# Fitting a minibinder to the helices of an ESAT-6-like protein

A tryptophan on a loop marks one end of this site on an ESAT-6-like protein from Bacillota. From there, a largely hydrophobic surface runs along the target's helices, where a 69-residue minibinder placed two helices and an N-terminal loop. All structures and binding effects here were computed, not measured at the bench.

Target: MSKRIRVTPEELGQASSKFSELAGTYTDIYTQLLQQASTMGQAWEGEDNMAFVNQITGFSEDLKAMATHLEQASQALKTQQQNYEQRQQANISSVQKLTN

Starting binder: NDDLYPFTPETLRRVRRIFEIARRAGRGVGRRVERVMVPIVRRIVALSAEARGISYEEAWRRVRRLARQ

Predicted starting complex, target first:
Amino acid sequence: MSKRIRVTPEELGQASSKFSELAGTYTDIYTQLLQQASTMGQAWEGEDNMAFVNQITGFSEDLKAMATHLEQASQALKTQQQNYEQRQQANISSVQKLTN
Amino acid sequence: NDDLYPFTPETLRRVRRIFEIARRAGRGVGRRVERVMVPIVRRIVALSAEARGISYEEAWRRVRRLARQ
Repeated sequence: MSKRIRVTPEELGQASSKFSELAGTYTDIYTQLLQQASTMGQAWEGEDNMAFVNQITGFSEDLKAMATHLEQASQALKTQQQNYEQRQQANISSVQKLTN
Repeated sequence: NDDLYPFTPETLRRVRRIFEIARRAGRGVGRRVERVMVPIVRRIVALSAEARGISYEEAWRRVRRLARQ
């Protein structure tokens, strides 16, 4: 049995907006993490502080990469929505020619 | 698609190292770091669950599986 994926332009736009929102949330999280890093490390000095900061920075970069991936997925869905709408307009134009 | 999942084995190793470094620095530092990091990690797991349409428990199960890699 084959399955058919039926997606409307509206559903593609809603999914695109959801991924962009998630990307913004991950951006908020890694921004907070960087702000807290200096506070979390104030009680100590030396090599352990430097190692801590390096790991926090790496984690924030991983979260930033996730936000980037989500935004890229959002853009891909937006492009797909636009392609779908262009195909619909071509179909409408074909019908309109019949009414001449 | 795993591209939409926020944790990789590398990311989870960094989180583990953050806690390990903090604990070795001292009990007080370890607790301060935990107070900040645990809510952040929980929030990330919850967002991952929502984004993928799975339960919070299933999202944590996937995190634990990746942590073994």

Each step mutated the best design so far and was judged against it. Mutations always refer to the binder.

## The central helices and their edges

All told, the R14L and R43A variant was predicted to bind more weakly. Binder R14, in helix 1, had formed a salt bridge with target D62, while R43, in helix 2, lay against target I29. The variant could not be placed reliably, and either loss may have mattered.

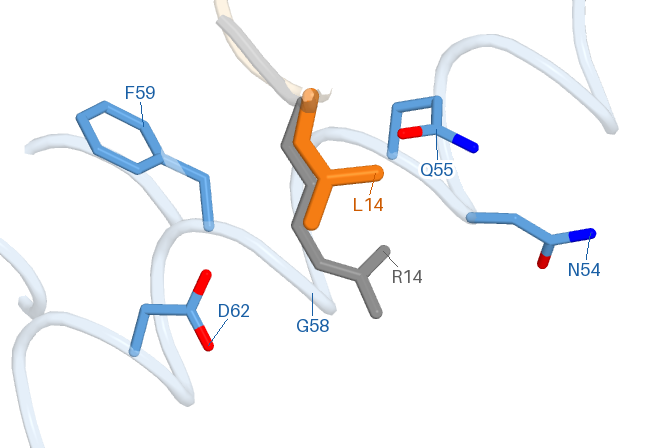
R14L overlaid on the earlier pose near target G58 and D62, with the old side chain gray, the new one orange and target residues blue. Dashes in these pictures mark polar contacts in a single prediction; the text follows the consensus of the predictions, so the two can differ.

V33Y with R43Y, both in helix 2, disfavored binding in the model. V33 had nestled against target M40 and F52, and R43 against target I29. Tyrosine may have been too bulky, but the new arrangement was uncertain.

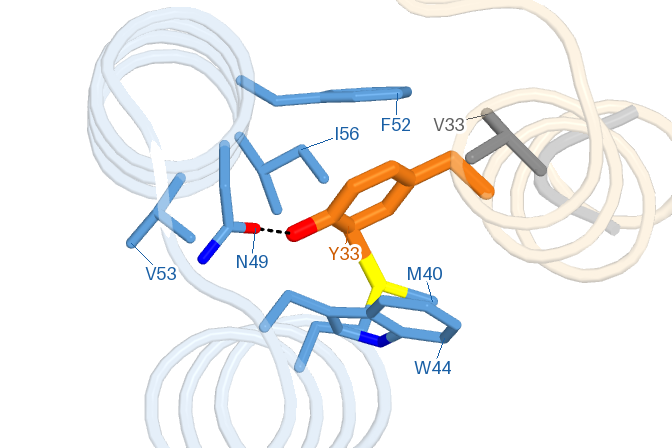
V33Y near target M40, W44 and F52.

Introduced together, I18F and L47S compromised predicted affinity. Binder I18 had sat among target F52, Q55, I56 and F59, while L47 met target T25. No dependable structure emerged, so crowding at 18 and lost packing at 47 both remained possible.

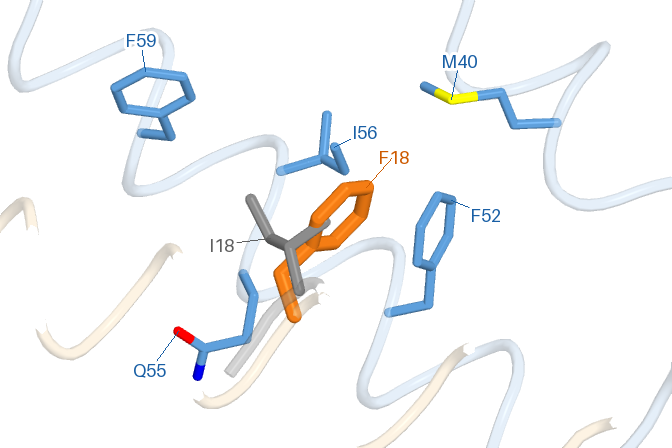
I18F overlaid on the earlier pose among target F52, Q55, I56 and F59.

## Beside the tryptophan

As for A25Y, the binder was predicted to bind worse. This helix 1 alanine had rested against target W44. The variant's placement was unclear, but a spot that suited a methyl group probably had little room for a ring.

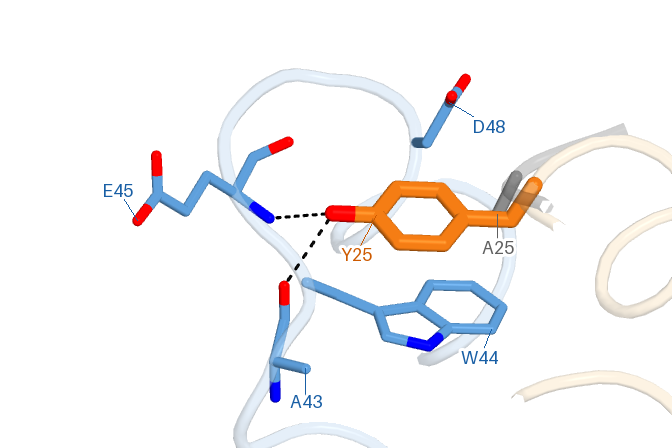
A25Y near target W44 and D48.

The I21L variant's computed affinity increased. Leucine kept the isoleucine's contacts with target W44, A51 and F52 and also reached D48. Moving the branch away from the backbone may have improved the fit, and leucine generally suits helices better. I21L was carried forward.

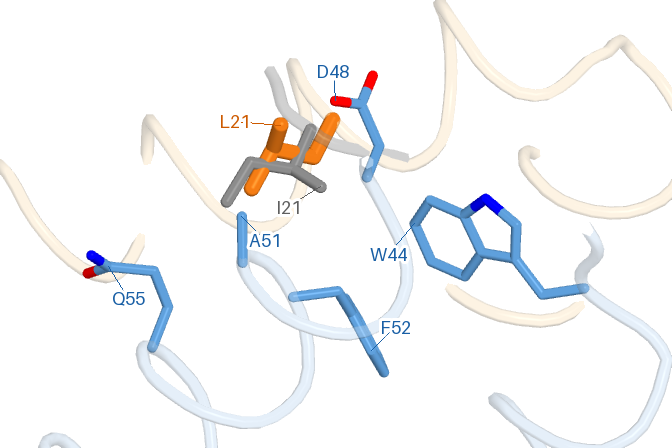
I21L among target W44, D48, A51 and F52.

## The hydrophobic face and its rim

I18S with R32L made predicted binding far weaker, leaving no trustworthy pose. Binder R32 had only grazed target M40, whereas I18 had filled the space by target F52 and F59. A small polar serine there was the likelier culprit, though it was not tested alone.

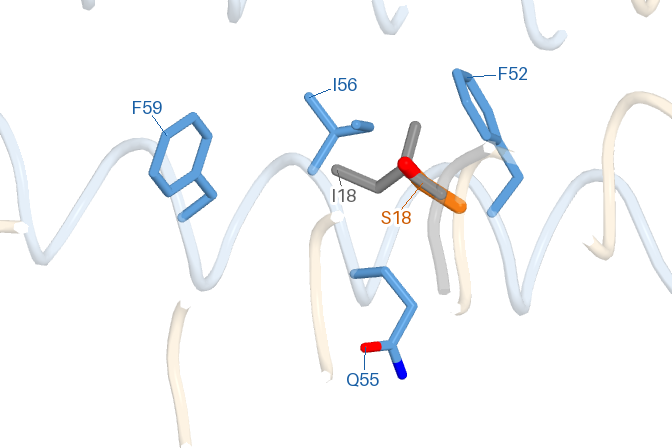
I18S near target F52, I56 and F59.

Overall, the Y5V and R32L variant bound more weakly in the model. Binder loop position 5 skimmed target M66 before and after, and L32 made fuller contact with target M40 than arginine had. These contacts did not explain the decline.

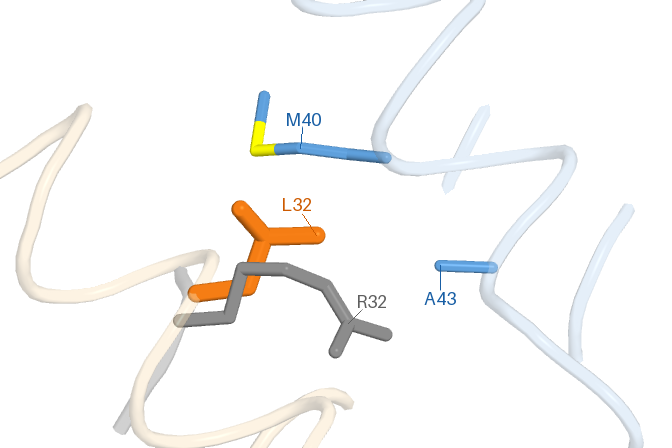
R32L beside target M40 and A43.

R14N with I40E strongly disfavored predicted binding. R14 had paired with target D62, and I40, in helix 2, had leaned on target L33. The new geometry was unresolved, but asparagine cannot form a salt bridge, and burying glutamate against leucine would probably be costly.

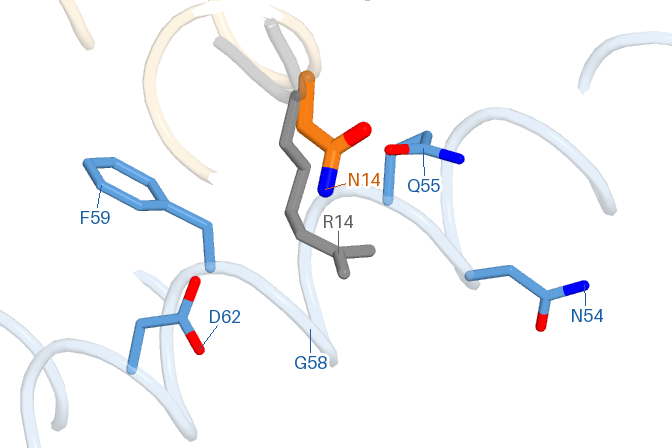
R14N overlaid on the earlier pose near target Q55, F59 and D62.

## Back at the target's loop

Introduced alone, V29T lowered computed affinity. Both side chains touched target W44 from helix 2. Threonine has nearly valine's shape but trades a methyl for a hydroxyl, suggesting that the tryptophan preferred a nonpolar neighbor.

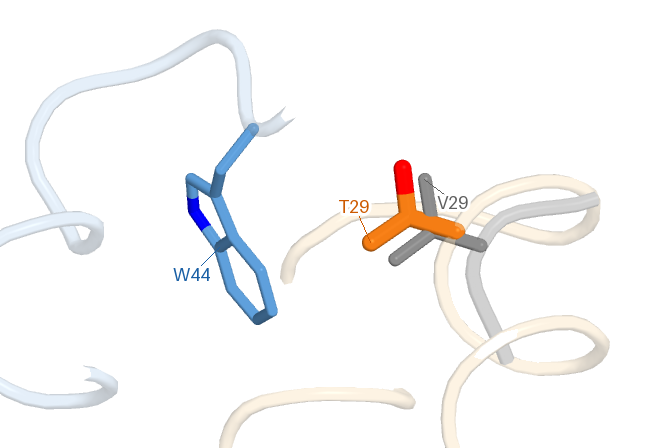
V29T beside target W44.

With R17H and A25T, the binder ended up with far worse predicted binding. R17 had lain along target Q55, and A25 against target W44. The complex could not be modelled with confidence. Crowding at 25 would fit the A25Y result, although histidine may have contributed.

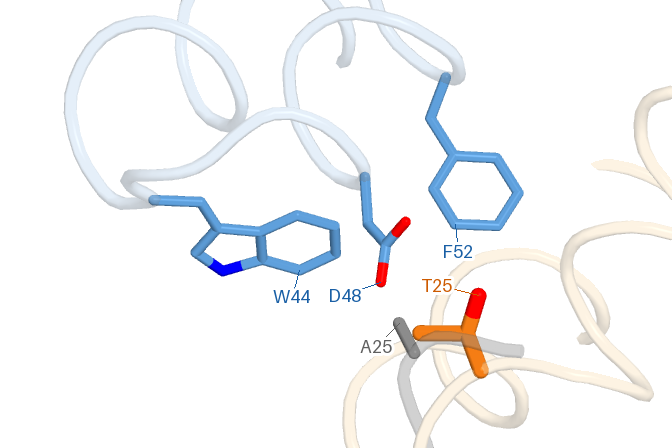
A25T near target W44, D48 and F52.

## Along helix 1

The Y5S and R14K variant's predicted affinity rose greatly. S5, like the tyrosine, only brushed target M66. K14 kept the salt bridge to target D62 and the contact with G58, but gave up Q55 and F59. Elsewhere, binder D3 gained a backbone hydrogen bond to target H69. A smaller residue at 5 may have let the loop settle, but neither mutation was isolated. Both were carried forward with I21L.

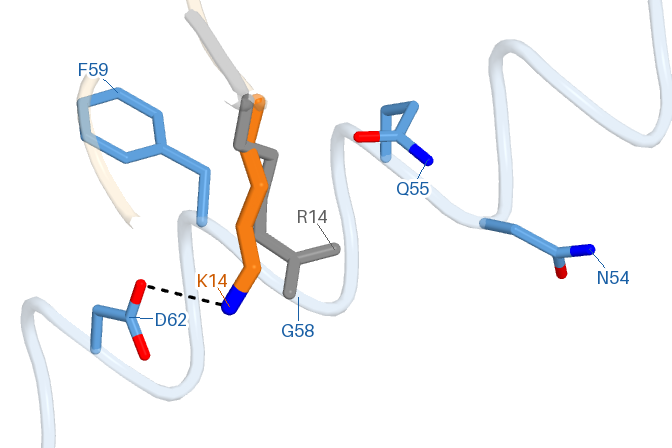
R14K near target G58 and D62.

K14R with V15I made essentially no difference to modelled binding. Arginine retained the bridge to target D62, and I15, like valine, touched target F59. Binder E50 gained contact with target L22, while F7 and T11 lost packing against target F59 and D62, respectively. Either positive side chain seemed workable at 14. Neither mutation was kept.

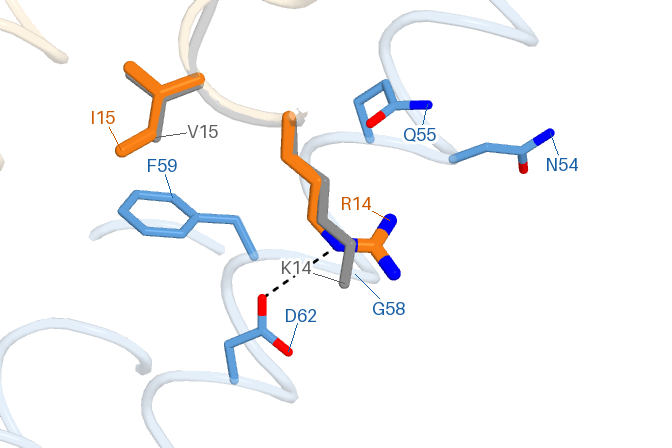
K14R and V15I near target F59 and D62.

All told, the L21S and A25I variant was expected to bind far more weakly. S21 exchanged leucine's contacts with target W44, D48, A51 and F52 for a hydrogen bond to Q55, and I25 met target D48 instead of W44. The hydrogen bonds from binder D3 to target H69 and binder T11 to target D62 were also lost. New polar contacts apparently could not repay the lost packing around the tryptophan.

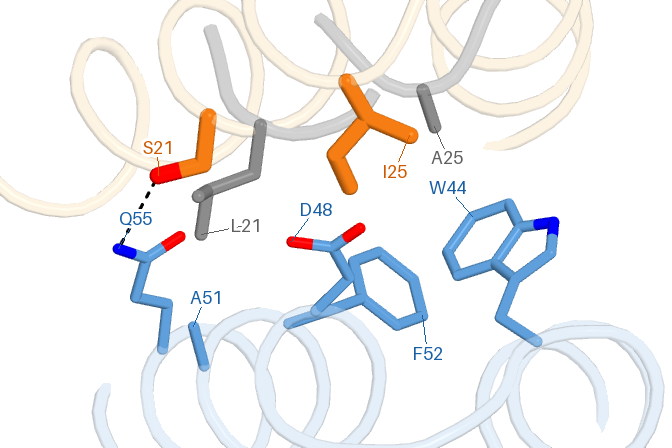
L21S and A25I near target W44, D48 and Q55.

V15F with R17N strongly disfavored computed binding. F15 still touched target F59, and N17 stayed against target Q55 and added a hydrogen bond. Despite some gains elsewhere, binder F7 lost target F59, I40 lost target L33, and D3 lost its backbone bond to target H69. The larger ring may have shifted the interface.

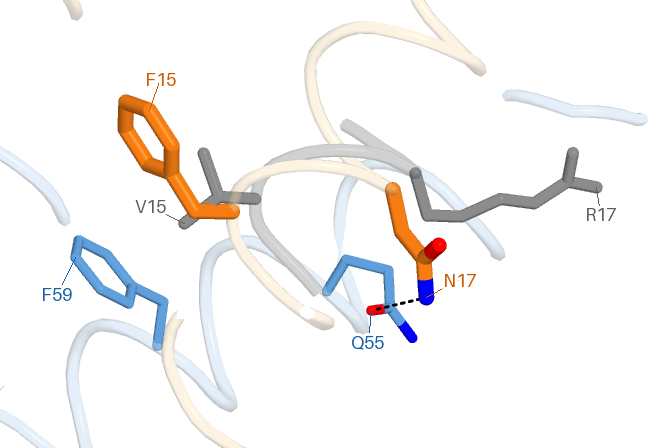
R17N and V15F beside target Q55 and F59.

## The binder's loop and its neighbors

Introduced together, L4W and L47N roughly conserved predicted affinity. L4 had touched target F19, but W4 found no stable partner. N47 kept leucine's contacts with target T25 and Y26 and hydrogen-bonded to the backbone of L22, while binder D3 lost its backbone bond to target H69. Gains and losses may have cancelled, and the pair was not kept.

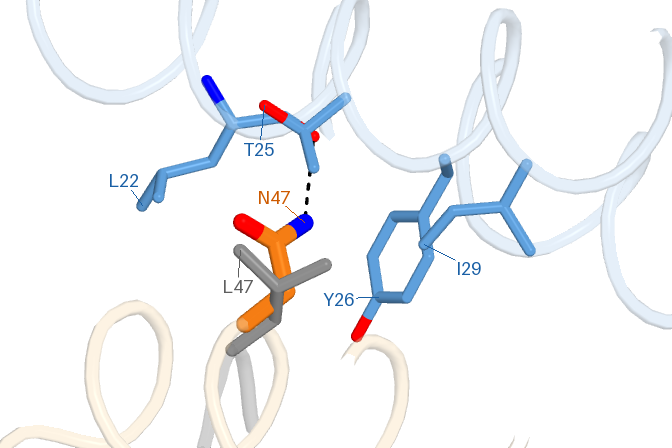
L47N near target L22, T25 and Y26.

As for P6Q, the binder ended up binding worse in the model. Proline had fitted against target Y26, L63 and M66, whereas glutamine scarcely reached Y26 and M66. Binder L4 and S5 gained contacts, but D3 lost its backbone bond to target H69. A flexible polar chain probably suited this hydrophobic patch poorly.

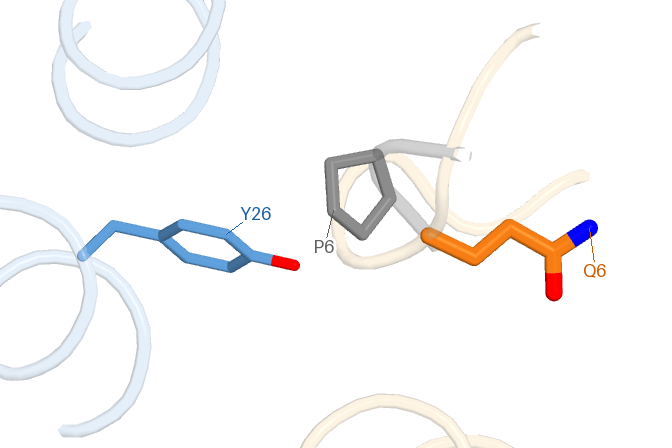
P6Q near target Y26, with the old binder overlaid on the new pose.

P6V with V15L left predicted binding about the same. V6 kept target L63 and M66 and traded Y26 for D62, while L15 stayed on target F59. Binder T11 lost its hydrogen bond to target D62, and other packing shifted. Compact nonpolar character at 6 may have mattered more than proline's ring. Neither mutation was kept.

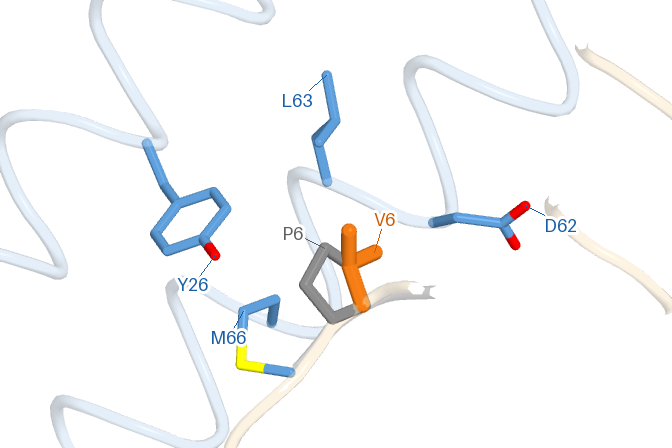
P6V among target Y26, D62, L63 and M66.

## The whole interface

The best design overall carried Y5S, R14K and I21L, and was predicted to bind far better than the start.

Final binder: NDDLSPFTPETLRKVRRIFELARRAGRGVGRRVERVMVPIVRRIVALSAEARGISYEEAWRRVRRLARQ

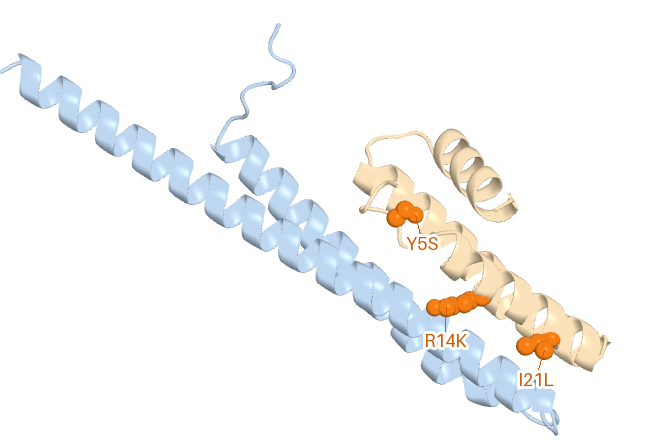
The final complex, with the target pale blue, the binder pale orange, and the Y5S, R14K and I21L side chains as orange spheres.

Around target W44, the predictions favored a snug nonpolar cluster: leucine at binder position 21, alanine at 25 and valine at 29. Single mutations supported each choice. Along the target's helices, they favored aliphatic residues, with binder I18 against target F52 and F59, V33 against target M40, and I40 against target L33. Binder position 15 appeared to accept valine, isoleucine or leucine. The evidence along these helices came from paired mutations, so it was less direct.

Farther along, the predictions favored a positive charge at binder position 14 facing target D62, a compact nonpolar residue at 6 against target L63 and M66, and serine at 5, at least in the combinations tried. They argued against aromatic bulk at binder positions 15, 18, 25 and 33, and against polar replacements at 6, 18, 21, 29 and 40, even where a new hydrogen bond formed.